Substitutions in a nanobody designed against a Bifidobacterium MarR family transcriptional regulator

Target sequence: MNVTDARASKVMESKIDGGSDDDARVHENTTLGNWKTRIVDGRRCVKVMAKRLRSFELTVDDWLILDAIAKHGGITMSRIAEETVLPAATLSRLVDRLTDEALVYRKANPFDRRQIQVYVSQRGMHLLEKVADDLEGE

Starting nanobody sequence: QVQLVESGGGLVQAGGSLRLSCAASGSTFRLLQMGWYRQAPGKQRDFLAVIDLAGNTNYADSVKGRFTISRDNAKNTAYLQMNSLKVEDTAVYYCAAIYNDESLELYWGQGTQVTVSS

Computed backbone of the complex, before any changes:
Amino acid sequence: MNVTDARASKVMESKIDGGSDDDARVHENTTLGNWKTRIVDGRRCVKVMAKRLRSFELTVDDWLILDAIAKHGGITMSRIAEETVLPAATLSRLVDRLTDEALVYRKANPFDRRQIQVYVSQRGMHLLEKVADDLEGE
Amino acid sequence: QVQLVESGGGLVQAGGSLRLSCAASGSTFRLLQMGWYRQAPGKQRDFLAVIDLAGNTNYADSVKGRFTISRDNAKNTAYLQMNSLKVEDTAVYYCAAIYNDESLELYWGQGTQVTVSS
């Protein structure tokens, strides 16, 4: 389930009033214009989400990490990096901090004891539920 | 308590196929990571495959490409499709599961025998 993506999409779908012909002319290369639109839309989504997450004392990256882990039930650091598109050093520091805050924990994968996975704690799961409830509520 | 019951084992000719099922009860199935192991006589129990909550899978090299793990959350069941079976695949097959209660203990089924004849 990806409730936040759906809500962000609906908010971003609000009509921009009175589209400008000048804007269309500036973006003659539609492929390049599409990339610019995606990047700007992503930045807007980050700003909206960051504002909503402030009362939970979570950054957008914190939330992305928690959500990625919870969706799998437990995954490796390399898989978190792939899913969140975070640089390895940044991810390591953030997971260390989330561990210090008791929101995640590291433990050997019971299916492969040589592999260490990251798991969301009960406290982390309750926090994610509160975030999801807030995003669905008015 | 998670309870796991395997079925679908039996005798099959080399090159054949067999589908194992693992029915789970006593816990919310969609929150279980599900896996399969096997144990040949005189050998340790070997990991074969796992499927996580999102449906992502991982396989032991020895069965990659021949075995497929899947799950049906509506039926509370995990499956192991075994194709191109070899005599070396003869073993007792065990379903396993974990539930994230921070203990991360494996729950085991009782096992089902698979015998591959040449």

The site on the target includes helical residues Ala70 to His72 and Gln122, strand residues Tyr105, Lys107, Gln117 and Tyr119, and loop residues Gly73, Pro110 and Phe111. Numbering runs sequentially along each chain and follows no antibody scheme. All structures and effects described here come from computation, with no experimental measurement. Every substitution is in the nanobody, and each design is built on, and compared with, the best design so far.

Changing aspartate 52 to tyrosine in CDR2 is predicted to destabilize the complex greatly. Asp52 hydrogen-bonds to target His72 and rests against it, whereas the tyrosine design has no reliable binding mode. A large ring probably cannot reproduce the contact made by a short carboxylate.

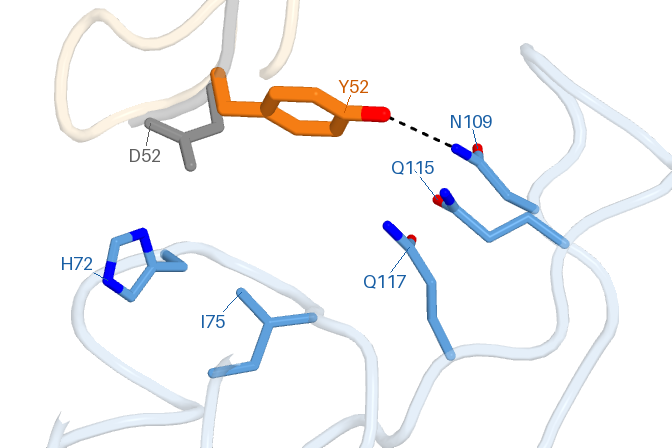
Aspartate 52 to tyrosine near target His72 and Ile75, with the old side chain gray, the new one orange and target residues blue. In every panel, a dashed line is a polar contact in that particular model; the text counts only contacts that most of the models share.

Isoleucine 98 to glutamate, in CDR3, is computed to be highly unfavorable. Ile98 lies against target Pro110 and Phe111, and with glutamate the nanobody cannot be placed with confidence. Burying a charge against these nonpolar rings is likely to be costly.

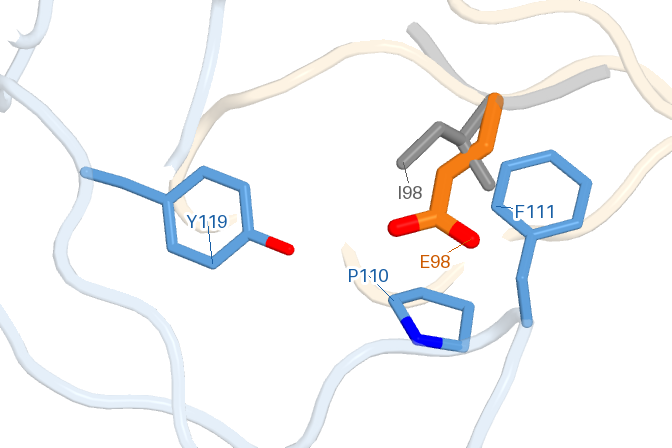
Isoleucine 98 to glutamate, overlaid on the earlier pose, with target Pro110, Phe111 and Tyr119.

Combining leucine 53 to valine, alanine 54 to proline and leucine 104 to glutamine is predicted to impair binding severely. In CDR2, Leu53 forms a backbone hydrogen bond with target His72 and covers it and Gly73, while Ala54 also touches His72. In CDR3, Leu104 sits on target Lys107 and Tyr119. The new docking is uncertain, and either a distorted CDR2 or lost nonpolar contact could be responsible.

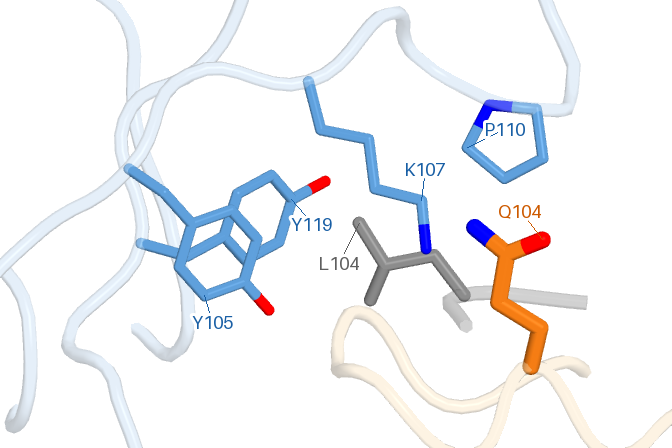
Leucine 104 to glutamine beside target Tyr105, Lys107 and Tyr119.

A design with aspartate 52 to asparagine and leucine 106 to glutamine underperforms in silico by a wide margin. It removes the charge beside target His72 and makes polar a CDR3 side chain that lies on target Pro110 and Phe111. No dependable complex emerges, and the two effects cannot be separated.

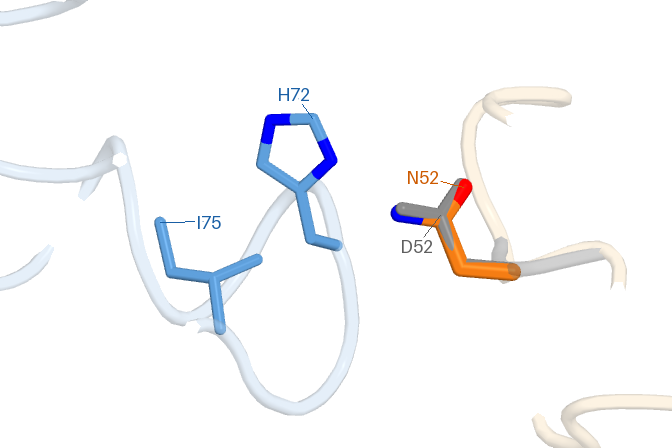
Aspartate 52 to asparagine, overlaid on the earlier pose, with target His72 and Ile75.

Aspartate 52 to serine is predicted to be strongly deleterious. The arrangement in which Asp52 bonds to target His72 gives way to an ill-defined one. Since small serine fares as poorly as large tyrosine, the carboxylate's reach or charge seems to matter, beyond size alone.

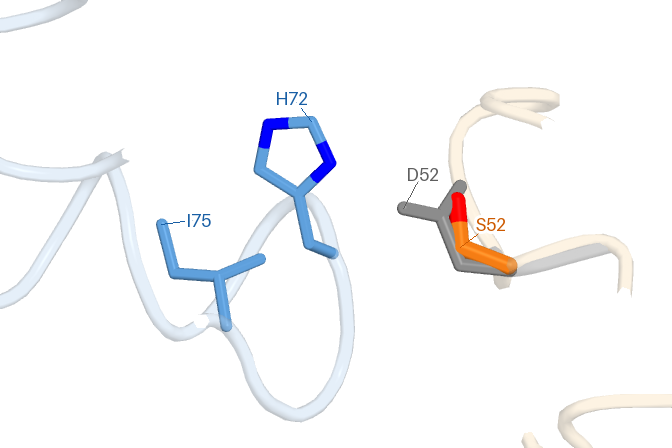
Aspartate 52 to serine, overlaid on the earlier pose, with target His72 and Ile75.

Serine 103 to arginine, in CDR3, is predicted to improve binding. Both residues hydrogen-bond to target Lys107 through their backbone, and arginine adds no contact of its own, so its contacts do not explain the gain. Arg103 is carried forward.

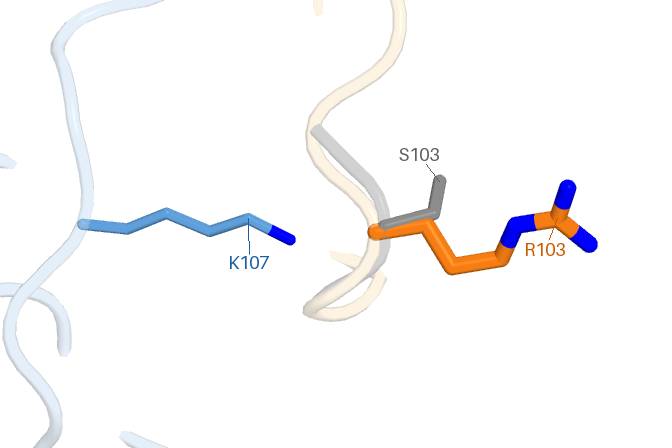
Serine 103 to arginine next to target Lys107.

With leucine 106 to valine, the complex is predicted to be greatly destabilized. Leu106 reaches target Pro110 and Phe111, while the valine design settles into no clear position. Valine is also nonpolar, but shorter and branched nearer the backbone, so it may fit these rings poorly.

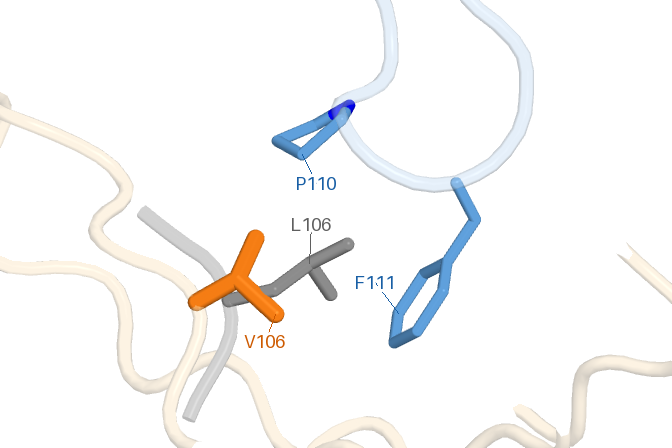
Leucine 106 to valine beside target Pro110 and Phe111.

Arginine 103 to tryptophan is computed to be very unfavorable. Arg103 holds target Lys107 through its backbone, but with tryptophan the model gives no trustworthy interface. A broad, rigid ring may disturb the loop in a way that small serine and flexible arginine do not.

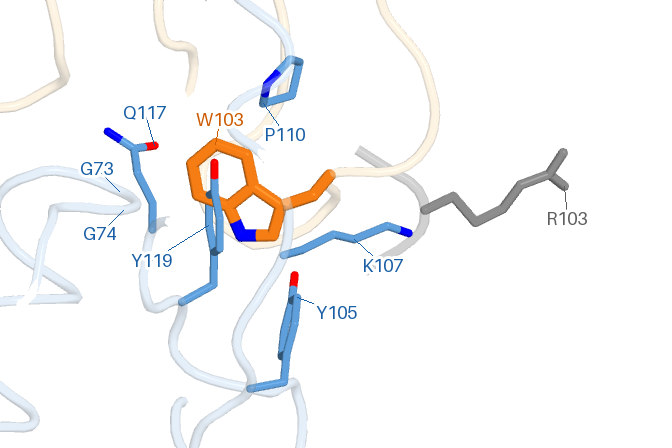
Arginine 103 to tryptophan, overlaid on the earlier pose, with target Tyr105, Lys107 and Tyr119.

Together, alanine 54 to glutamate, glutamate 102 to lysine and leucine 104 to glutamine are predicted to be severely deleterious. Ala54 by now shares a backbone hydrogen bond with target Lys71. Glu102, in CDR3, lies along target Tyr105, Ser121 and Gln122, bonding through its own backbone to Lys107 and also to the backbone of Gln122. Leu104 covers target Tyr105, Lys107 and Tyr119. The variant's placement is unresolved, and the added charge, reversed charge or lost leucine could each contribute.

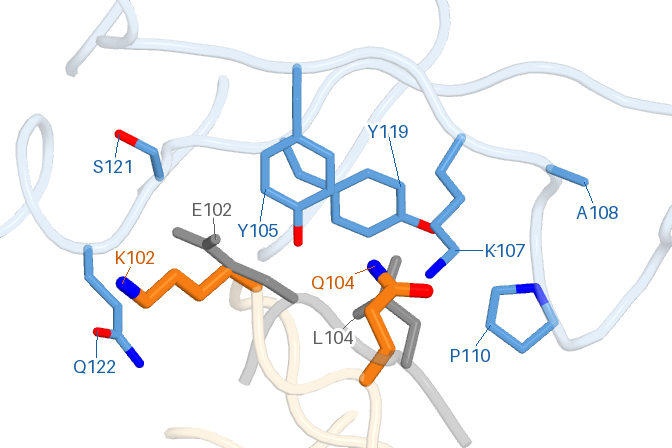
Leucine 104 to glutamine and glutamate 102 to lysine, overlaid on the earlier pose, with target Tyr105, Lys107, Tyr119 and Gln122.

Pairing aspartate 52 to leucine with leucine 53 to phenylalanine is predicted to impair binding drastically. Both original residues engage target His72, and the variant has no convincing fit. Leucine cannot make aspartate's side-chain hydrogen bond, which may be explanation enough, leaving the effect of Phe53 unknown.

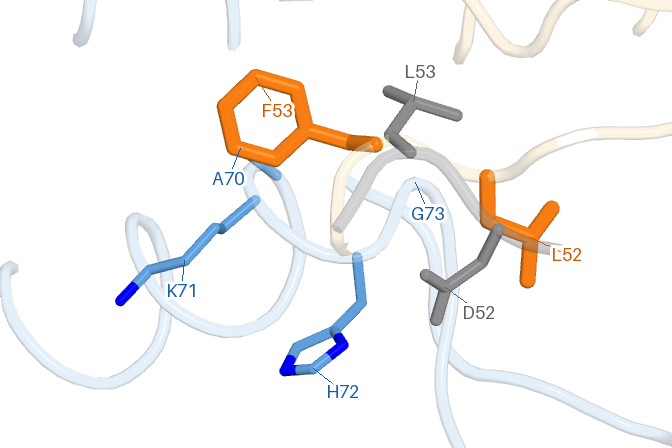
Leucine 53 to phenylalanine and aspartate 52 to leucine beside target Lys71, His72 and Gly73.

Glutamate 102 to tryptophan underperforms heavily in silico. Glu102 fits against target Tyr105 and Ser121 and bonds to the backbone of Gln122, whereas the tryptophan design docks ambiguously. The ring probably cannot replace a slender hydrogen-bond acceptor here.

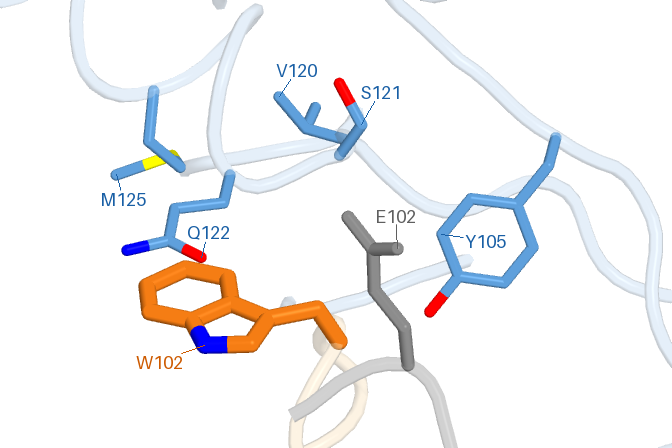
Glutamate 102 to tryptophan near target Tyr105, Ser121 and Gln122.

Alanine 54 to serine plus asparagine 56 to threonine, both in CDR2, is predicted to stabilize the complex. Ser54 keeps the backbone bond with target Lys71 and trades alanine's packing for a hydrogen bond to target His72. Asn56 only grazes target His72, Arg79 and Glu83, and Thr56 just the first two. The new bond is a plausible cause, though neither substitution is tested alone. Both are kept.

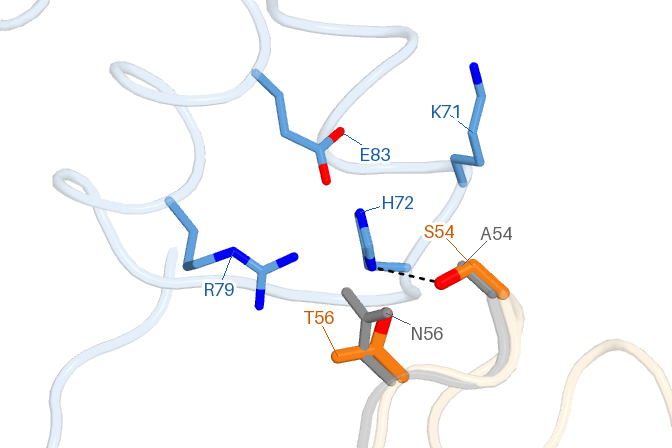
Alanine 54 to serine and asparagine 56 to threonine with target Lys71, His72, Arg79 and Glu83.

Leucine 53 to asparagine with glutamate 102 to isoleucine is computed to be strongly unfavorable. Nonpolar cover over target His72 and Gly73 turns polar, while the acceptor facing the target Gln122 backbone turns nonpolar. Either mismatch might explain why no firm binding mode is found.

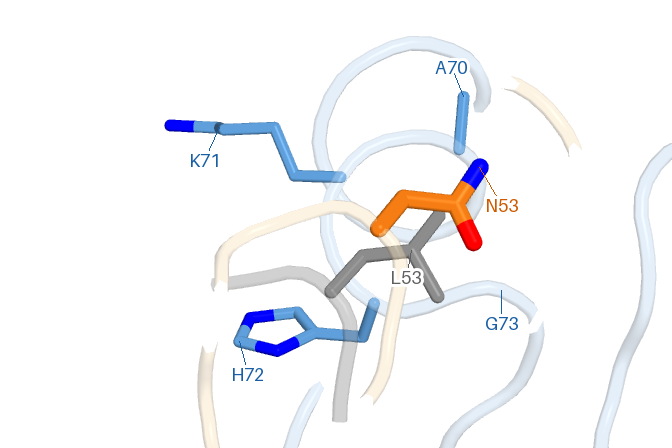
Leucine 53 to asparagine beside target Lys71, His72 and Gly73.

Serine 54 to valine and aspartate 101 to tyrosine are jointly predicted to be highly deleterious. Ser54 bonds to target Lys71 and His72, while Asp101 in CDR3 merely brushes target Gln122. The resulting orientation is unreliable. Losing the hydroxyl is unlikely to be the whole reason, since alanine is tolerated at 54, so added bulk at either position may matter.

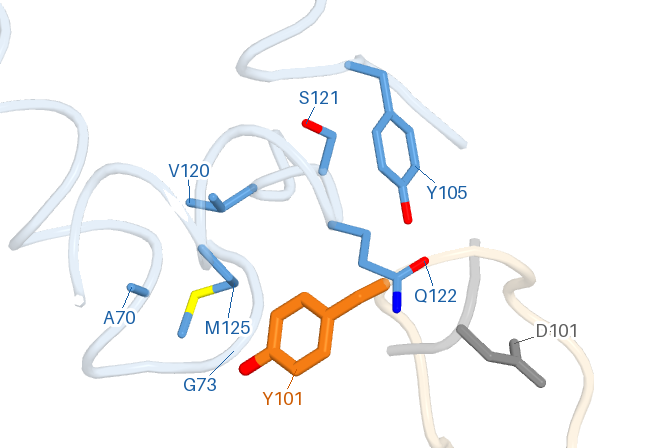
Aspartate 101 to tyrosine near target Ser121, Gln122 and Met125.

A design combining leucine 31 to valine, threonine 56 to serine and arginine 103 to serine outperforms the best design so far in silico. Position 31, in CDR1, makes no lasting contact either way, Ser56 only skims target His72, and Ser103 retains the backbone bond to target Lys107. The larger changes are elsewhere: nanobody Leu32 now meets target Gly73 and Tyr119, and nanobody Gln33 bonds to the Gly73 backbone, while nanobody Asn100 loses its bonds to target Tyr105 and Val120. CDR1 may be seated better, but no single substitution can be credited. All three are carried forward.

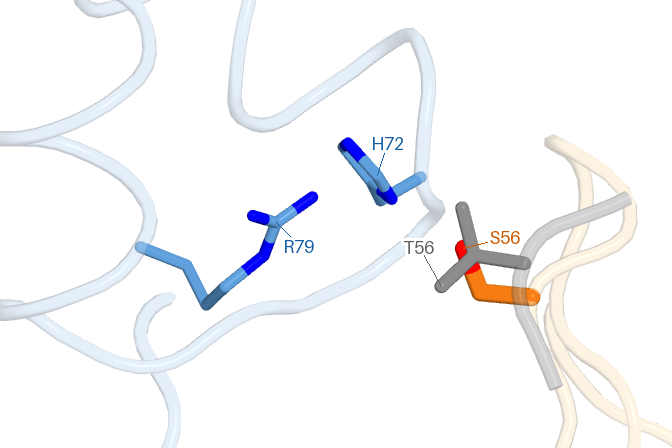
Threonine 56 to serine near target His72 and Arg79.

Leucine 106 to phenylalanine is predicted to impair binding. Phe106 still lies on target Pro110 and Phe111, but the bond from nanobody Gln33 to the target Gly73 backbone disappears. The larger ring may shift the interface, and Leu106 stays.

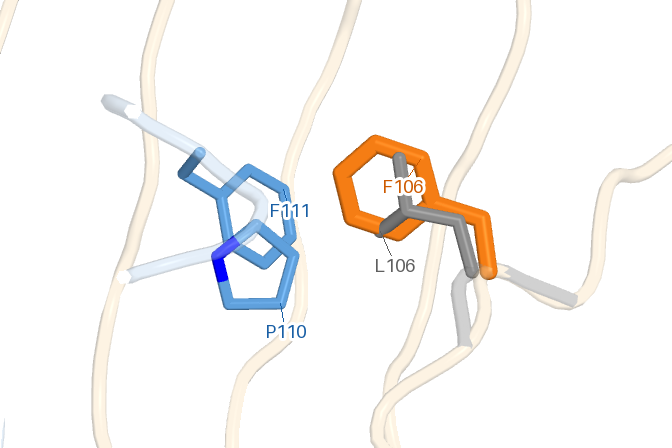
Leucine 106 to phenylalanine beside target Pro110 and Phe111.

The best design overall carries Val31, Ser54 and Ser56, with position 103 back at its original serine. It far outperforms the starting nanobody in silico, and its interface is modelled with confidence.

Final nanobody sequence: QVQLVESGGGLVQAGGSLRLSCAASGSTFRVLQMGWYRQAPGKQRDFLAVIDLSGSTNYADSVKGRFTISRDNAKNTAYLQMNSLKVEDTAVYYCAAIYNDESLELYWGQGTQVTVSS

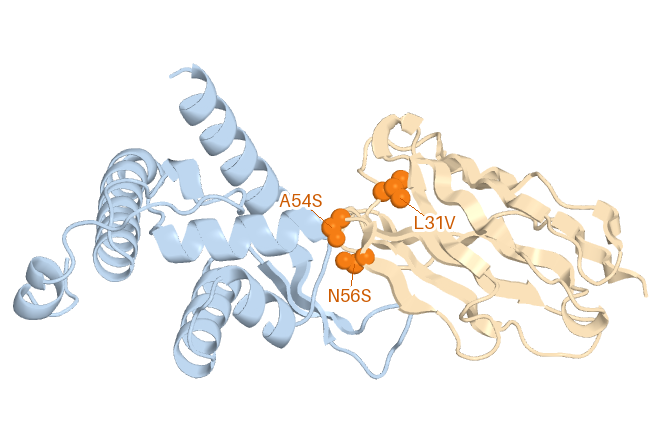
The final complex, with the target pale blue, the nanobody pale orange and side chains that differ from the start as orange spheres.

The predictions favor a well-fitted, largely nonpolar pocket for target Phe111, formed by nanobody Gln33, Tyr37, Phe47, Val50, Ala96, Ile98 and Leu106, with the last two also covering target Pro110. Position 98 is best left uncharged, and at 106 leucine is preferred to both smaller valine and larger phenylalanine.

Around target Lys71 to Gly73, they favor aspartate at nanobody position 52, leucine at 53 and a small residue such as serine at 54, supported by Leu32 and Gln33. Along target Tyr105, Lys107, Tyr119 and Gln122, they favor Glu102, Leu104 and backbone hydrogen bonds from CDR3, with either serine or arginine at 103. The case for the two leucines at 53 and 104 rests on their contacts and on combined substitutions only. The predictions argue against replacing Asp52 and against tryptophan at 102 or 103, while the peripheral positions 31 and 56 appear to accept modest changes.